The target is a bacterial enoyl-CoA hydratase.

Target sequence: MEVFSSLSEFEGSAGRELGPTDWKLITQDRVDCFADATDDHQWIHVDPERAATGPFGGTIAHGLLTLSLLPGFMHELYEVQGVKMAINYGLNKVRFINPVPVGGRLRARSRIEQATRLDSGVQATFVTTIEIEDAQKPAAVIESIVRYVG

Starting minibinder sequence: GKSAEELLYILSELMGLDPEDNTPEDLAEKFEIFIKYVEKELKDIKEKGKSSNGYSKEDLEDFKEYLEAELKKVQ

All structures and binding outcomes here are computed by a model, not measured.

Round 1 makes one change to the binder, Leu14Met. Leu14, in the first helix, rests against the target's Phe56. The predicted outcome is a large improvement in binding. Met14 keeps that contact, and two hydrogen bonds appear elsewhere: the binder's Gly16 pairs backbone to backbone with target Ile97, and its Asn22 reaches target Lys137. The flexible methionine may let the following loop settle more closely. This variant becomes the parent sequence, the one on which further mutations are made and judged.

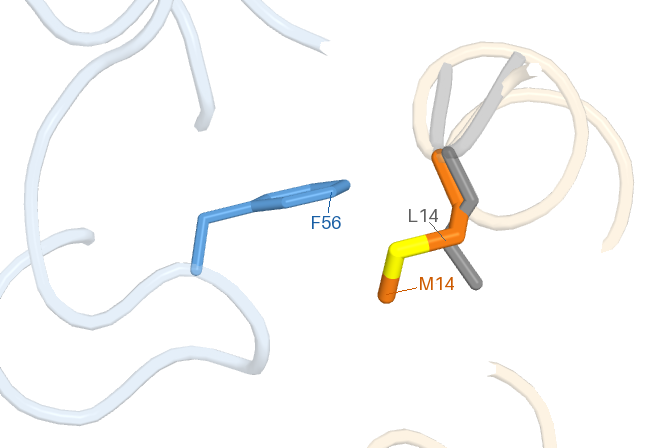
Leu14Met beside target Phe56, with the old side chain in gray, the new one in orange and target residues in blue. The close-ups each come from a single predicted structure, whose polar contacts are dashed; a bond that most other predictions lack is treated as absent in the text.

Round 2 tests Asn22Leu, replacing the loop residue that hydrogen-bonds to target Lys137. The prediction is a large loss of affinity. Leu22 cannot form that bond and only grazes target Ile97. The binder's Leu17 gains contact with target Phe96, but Met15 leaves target Phe96 and Asn98, and Gly16 loses its backbone bond to Phe96. The polar asparagine probably helps hold the whole loop in position.

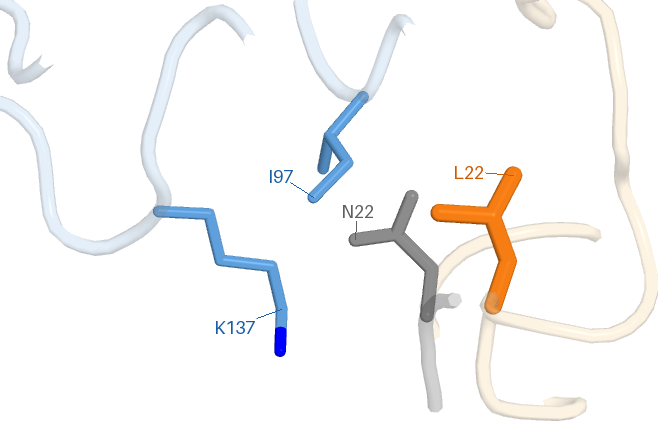
Asn22Leu with target Ile97 and Lys137.

Round 3 brings Gly16Ser, in the loop whose backbone pairs with target Phe96 and Ile97. After this mutation, the binder is predicted to bind as before. Ser16 keeps only the Phe96 bond. The binder also loses hydrogen bonds from Glu13 to target Gly63 and from Asn22 to target Lys137, while Met15 gains contact with target Pro99. These bonds seem individually dispensable, or else the new packing offsets them. The parent keeps glycine.

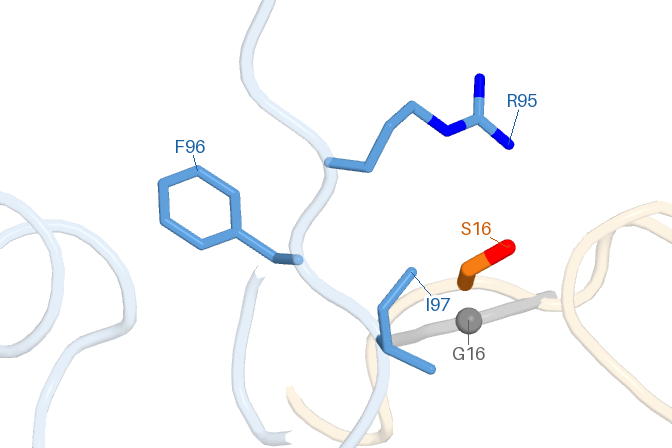
Gly16Ser with target Arg95, Phe96 and Ile97.

In round 4 the change is Tyr37Met. Tyr37, in the second helix, lies against target Trp43, Gly54 and Pro55. The computed result is a decline in binding. Met37 retains only Pro55, which suggests that a narrow hydrophobic chain cannot cover the surface spanned by a flat aromatic ring.

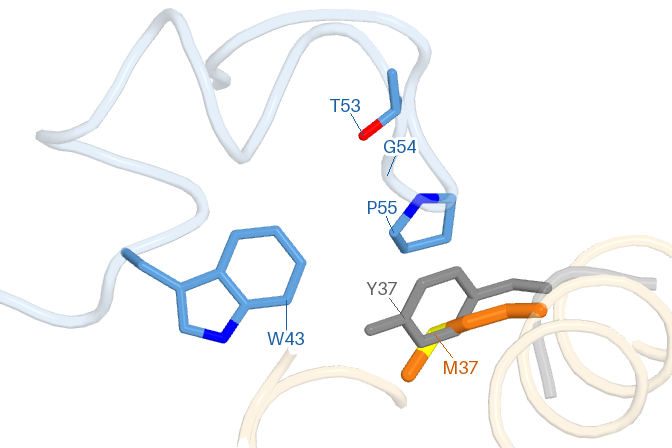
Tyr37Met with target Trp43, Thr53, Gly54 and Pro55.

Round 5 tests Asp26His. Asp26, also in the second helix, touches target Lys137 and forms a salt bridge with it. Predicted affinity falls sharply. The model cannot place this variant on the target reliably, so there are no new contacts to interpret. Histidine is bulkier and lacks the negative charge, making loss of the salt bridge a plausible cause.

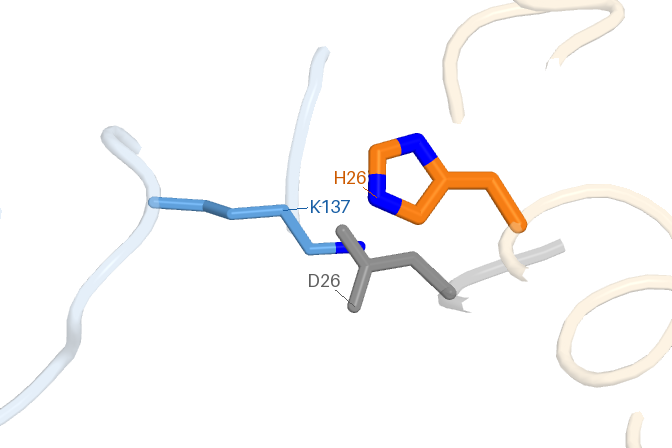
Asp26His with target Lys137.

Round 6 introduces Lys30Thr, one helical turn along. Lys30 hydrogen-bonds to the backbone of target Ile97 and to target Asn98. With this mutation, the binder is expected to bind far more loosely. Again the docked arrangement is uncertain. Threonine is presumably too short to reach these partners, and its branched side chain is also less suited to a helix.

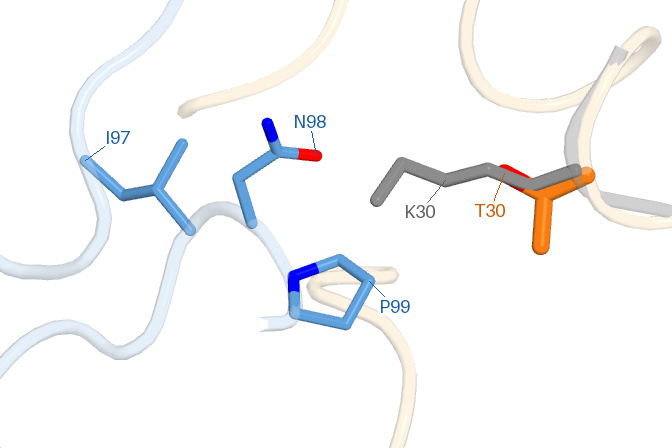
Lys30Thr with target Ile97, Asn98 and Pro99.

Round 7 changes the binder by Met15Gly. Met15 sits just after the first helix and contacts target Gly63, Phe96 and Asn98. The modelled outcome is an improvement in binding. Gly15 only brushes target Phe96 and Ile97, so its own packing does not explain the gain. Glycine may relieve crowding or permit a backbone turn that suits the neighboring hydrogen bonds. The parent sequence now carries Leu14Met+Met15Gly.

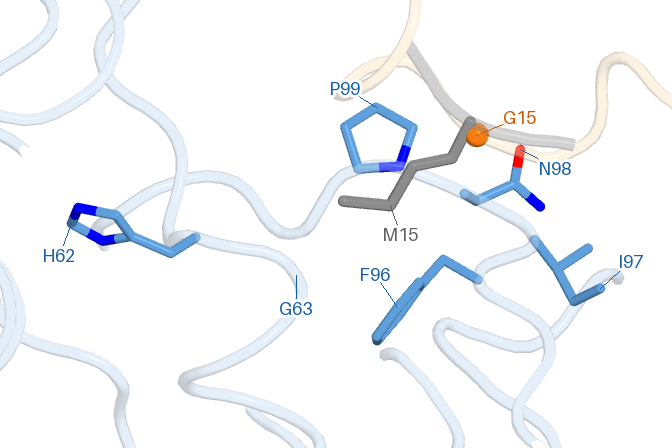
Met15Gly with target His62, Gly63 and Phe96 through Pro99.

Round 8 tests Tyr37Gln, returning to the ring that covers target Trp43, Gly54 and Pro55. A large loss of affinity is predicted. Gln37 keeps Gly54 and Pro55, and the binder's Lys40 gains a hydrogen bond to the backbone of target Thr53. Like methionine, however, glutamine misses Trp43. That shared loss points to the value of the aromatic ring, and a polar amide probably suits this nonpolar patch especially poorly.

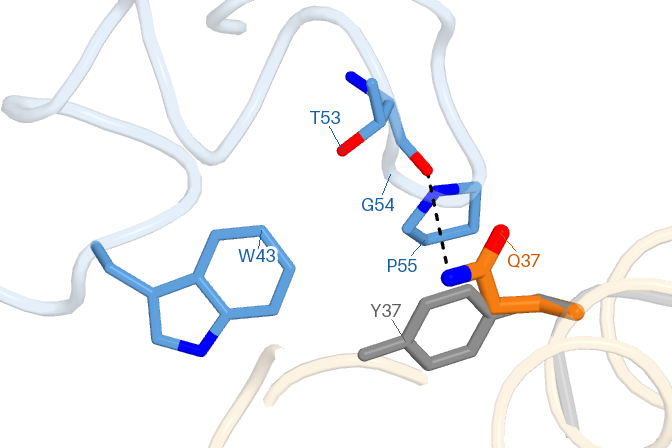
Tyr37Gln with target Trp43, Thr53, Gly54 and Pro55.

Round 9 brings Glu13Met. Glu13, in the first helix, lies against target Ile44 and His45 and hydrogen-bonds to the backbone of target Gly63. After the mutation, the binder is expected to bind much more weakly. Met13 keeps Ile44 and His45 and adds target Phe56 and Ile60, but loses the hydrogen bond. More contacts need not mean a better fit: the site seems to prefer a carboxylate, although round 3 cautions against crediting the Gly63 bond alone.

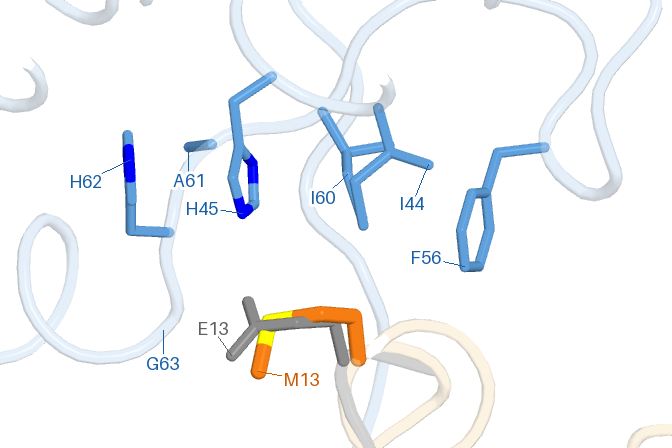
Glu13Met with target Ile44, His45, Phe56 and Ile60 through Gly63.

In round 10 the change is Asp18Tyr, at a loop position that forms a salt bridge with target Arg95. The predicted outcome is essentially no change in binding. Tyr18 makes only marginal contact with the arginine. The binder's Glu20 and Asp21 also pair with Arg95 in the parent, so this bridge may be redundant. Asp18 stays.

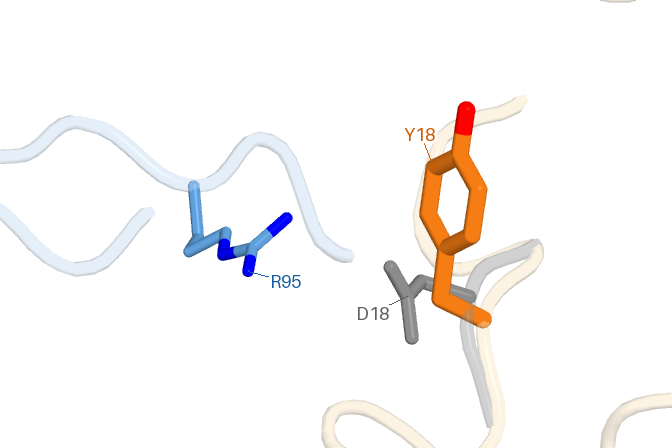
Asp18Tyr with target Arg95.

Round 11 tests Asp21Gln in the same loop. Asp21 nestles against target Arg95 and Ile97 and forms a salt bridge with the arginine. The prediction is a loss of affinity. Gln21 still touches both residues but has no charge for the bridge. Salt bridges to one residue evidently need not be equal, and this closely packed one appears to matter more than that of Asp18.

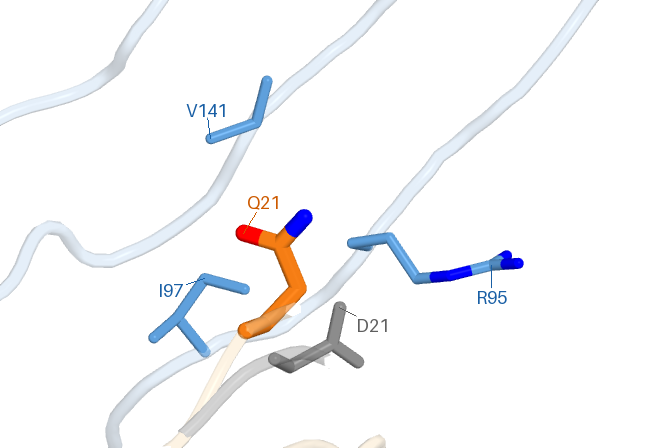
Asp21Gln with target Arg95, Ile97 and Val141.

Round 12 introduces Tyr55Glu. The binder's Tyr55, in a later loop, hydrogen-bonds to target Trp43. With this mutation, the binder is predicted to bind more loosely. Glu55 finds no stable partner on the target, and a new hydrogen bond from the binder's Glu6 to target Gln42 does not compensate. Tyrosine probably supplies the reach and rigidity needed to hold a polar group beside the tryptophan.

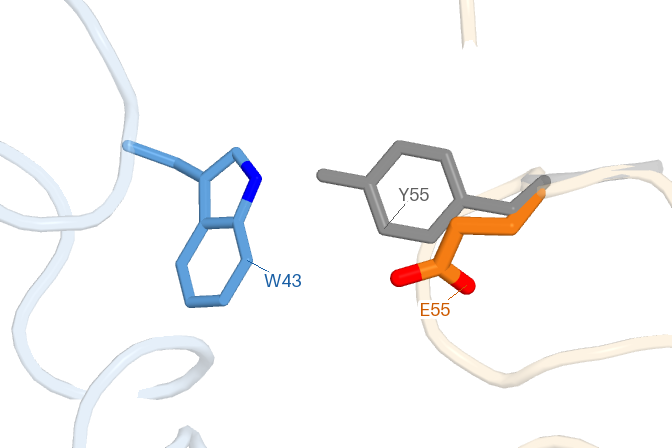
Tyr55Glu with target Trp43.

Round 13 makes the change Gly15Glu, where glycine only skims target Phe96 and Ile97. The computed outcome is a decline in binding. Glu15 leans on Phe96, and the binder's Asn22 gains a hydrogen bond to the backbone of Ile97. Both methionine and glutamate thus make more contact here than glycine and fare worse, which supports the inference that this turn needs space or backbone freedom.

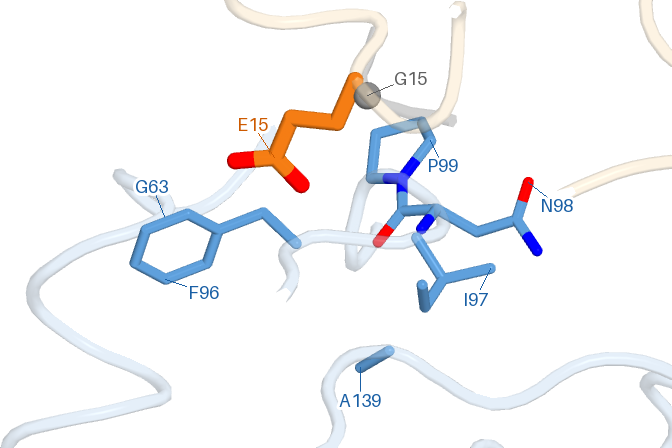
Gly15Glu with target Gly63, Phe96 through Pro99 and Ala139.

Round 14 tests Phe34Met. Phe34, in the second helix, sits against target Pro55 and Phe56. Predicted affinity is about unchanged. Met34 keeps only Pro55, and the binder's Met14 loses the contact it makes with target Pro99 in the parent. Unlike position 37, this site seems content with a nonaromatic hydrophobic residue. The parent retains Phe34.

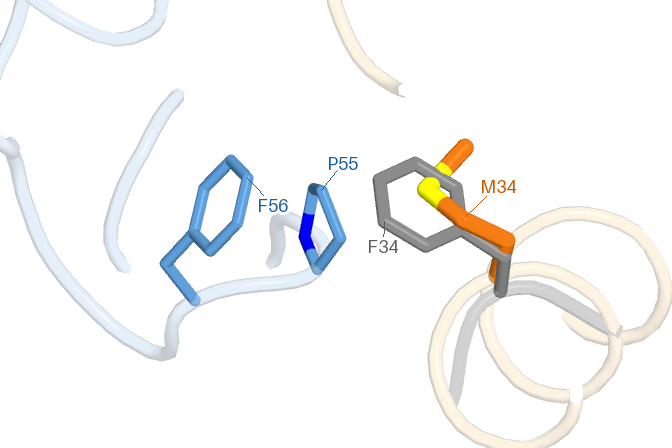
Phe34Met with target Pro55 and Phe56.

Round 15 brings Asp26Glu, at the salt bridge with target Lys137. After this mutation, the binder is expected to bind as before. Glu26 preserves the bridge, while new hydrogen bonds link the binder's Glu6 to target Gln42 and the backbone of its Asp21 to Lys137. Taken with round 5, this suggests that negative charge matters more than exact length. The mutation is not carried forward.

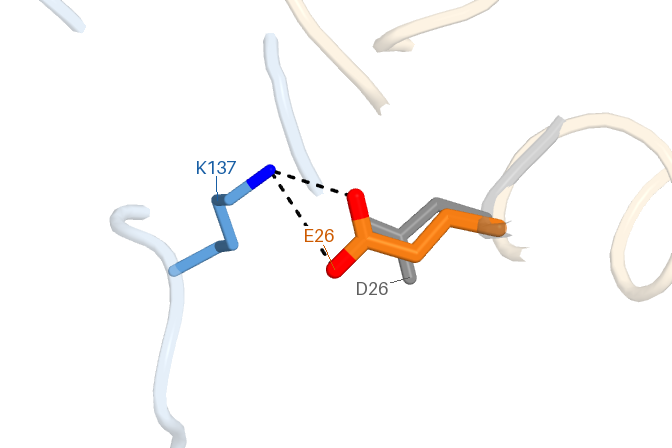
Asp26Glu with target Lys137.

In round 16 the change is Glu6Leu. Glu6, early in the first helix, rests against target Gln42. The modelled result is a steep decline in binding. Leu6 hardly reaches Gln42, and the binder's Tyr55 loses its hydrogen bond to target Trp43, although Asp26 gains packing against target Lys137. A hydrophobic side chain may suit this polar neighbor poorly and disturb the contacts nearby.

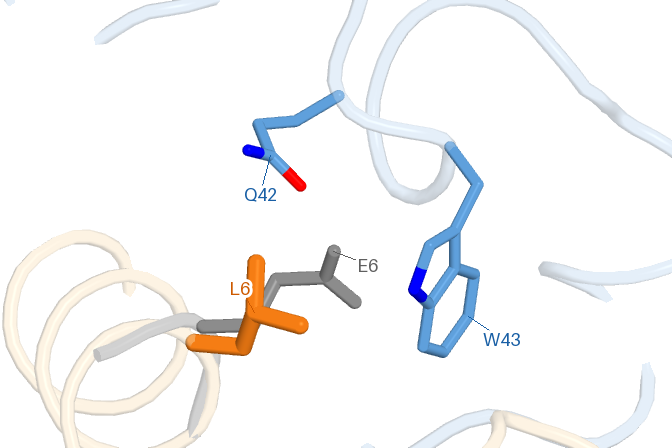
Glu6Leu with target Gln42 and Trp43.

Round 17 tests Glu13Thr, again replacing the glutamate that contacts target Ile44, His45 and the Gly63 backbone. The prediction is a large loss of affinity. Thr13 touches only Ile44, and the binder's Tyr9 loses its packing against target Asp40. Methionine offers length without polarity, and threonine polarity without length. Glutamate probably does better because it combines reach with a charged, hydrogen-bonding tip.

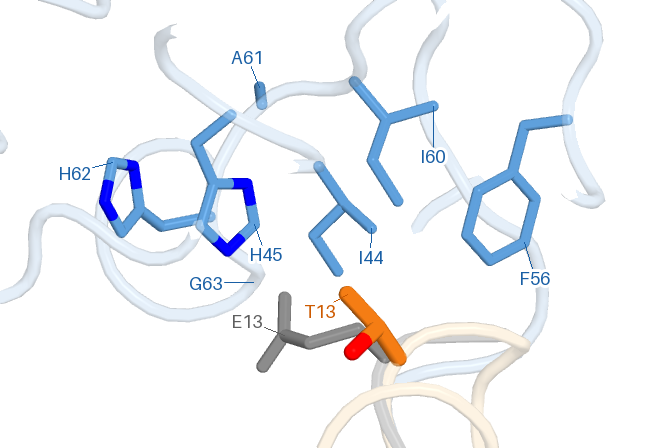
Glu13Thr with target Ile44, His45, Phe56 and Ile60 through Gly63.

Round 18 introduces Ile10Met. Ile10, in the first helix, fits against target Trp43, Ile44 and Phe56. With this mutation, the binder is expected to bind about as well as the parent. Met10 keeps Trp43 and Ile44 and trades Phe56 for target Pro55. This hydrophobic patch appears to accept either shape, and Ile10 remains.

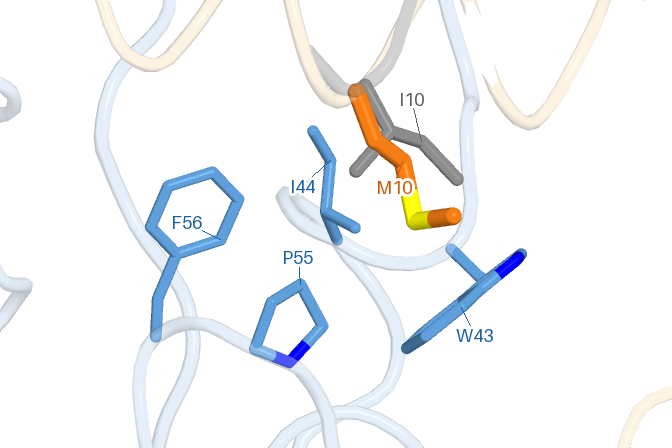
Ile10Met with target Trp43, Ile44, Pro55 and Phe56.

Round 19 changes the binder by Glu6Tyr, at the position resting on target Gln42. The predicted outcome is a large decline in binding. Tyr6, like leucine, makes only slight contact with Gln42. That small difference does not fully explain so large an effect, but both replacements are uncharged and largely nonpolar, suggesting a preference for glutamate's charge or flexibility.

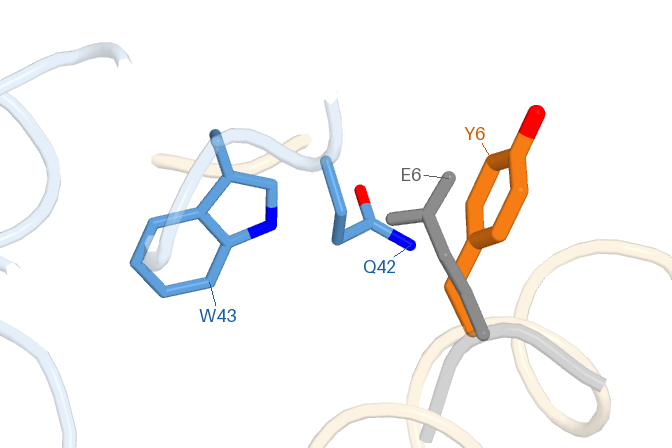
Glu6Tyr with target Gln42 and Trp43.

The best design overall is the parent sequence from round 7, Leu14Met+Met15Gly. Its interface is modelled with confidence, and it is predicted to bind far better than the starting design.

Final sequence: GKSAEELLYILSEMGGLDPEDNTPEDLAEKFEIFIKYVEKELKDIKEKGKSSNGYSKEDLEDFKEYLEAELKKVQ

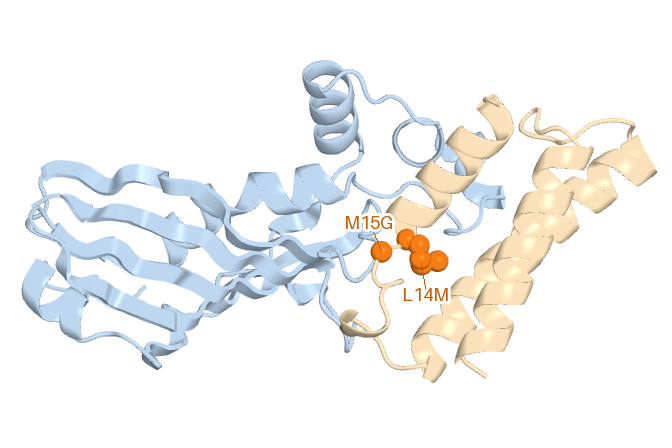
The final complex, with the target in pale blue, the binder in pale orange and the side chains that differ from the start as orange spheres.

The predictions favor a binder that covers the target's hydrophobic patch at Trp43, Ile44, Pro55 and Phe56. On the binder, this calls for methionine over leucine at position 14, tyrosine at 37, and hydrophobic residues at 10 and 34, where methionine is also tolerated. Around the patch, the favored binder residues are Glu6 against target Gln42, Glu13 near target His45 and Gly63, and Tyr55 bonded to target Trp43. The binder's Tyr9 and Asn53 add hydrogen bonds in the model but remain untested.

Along target Arg95 through Asn98 and at Lys137, the predictions favor backbone pairing and matched polar groups. The binder does best with glycine at 15, a small residue at 16, aspartate at 21, asparagine at 22, either acidic residue at 26 and a long lysine at 30, while position 18 is more forgiving. The changes to avoid are long side chains at 15, loss of the tyrosine at 37 or 55, loss of charge at 6, 13, 21, 26 or 30, and hydrophobic replacements at 6, 13 or 22, even when they add contacts.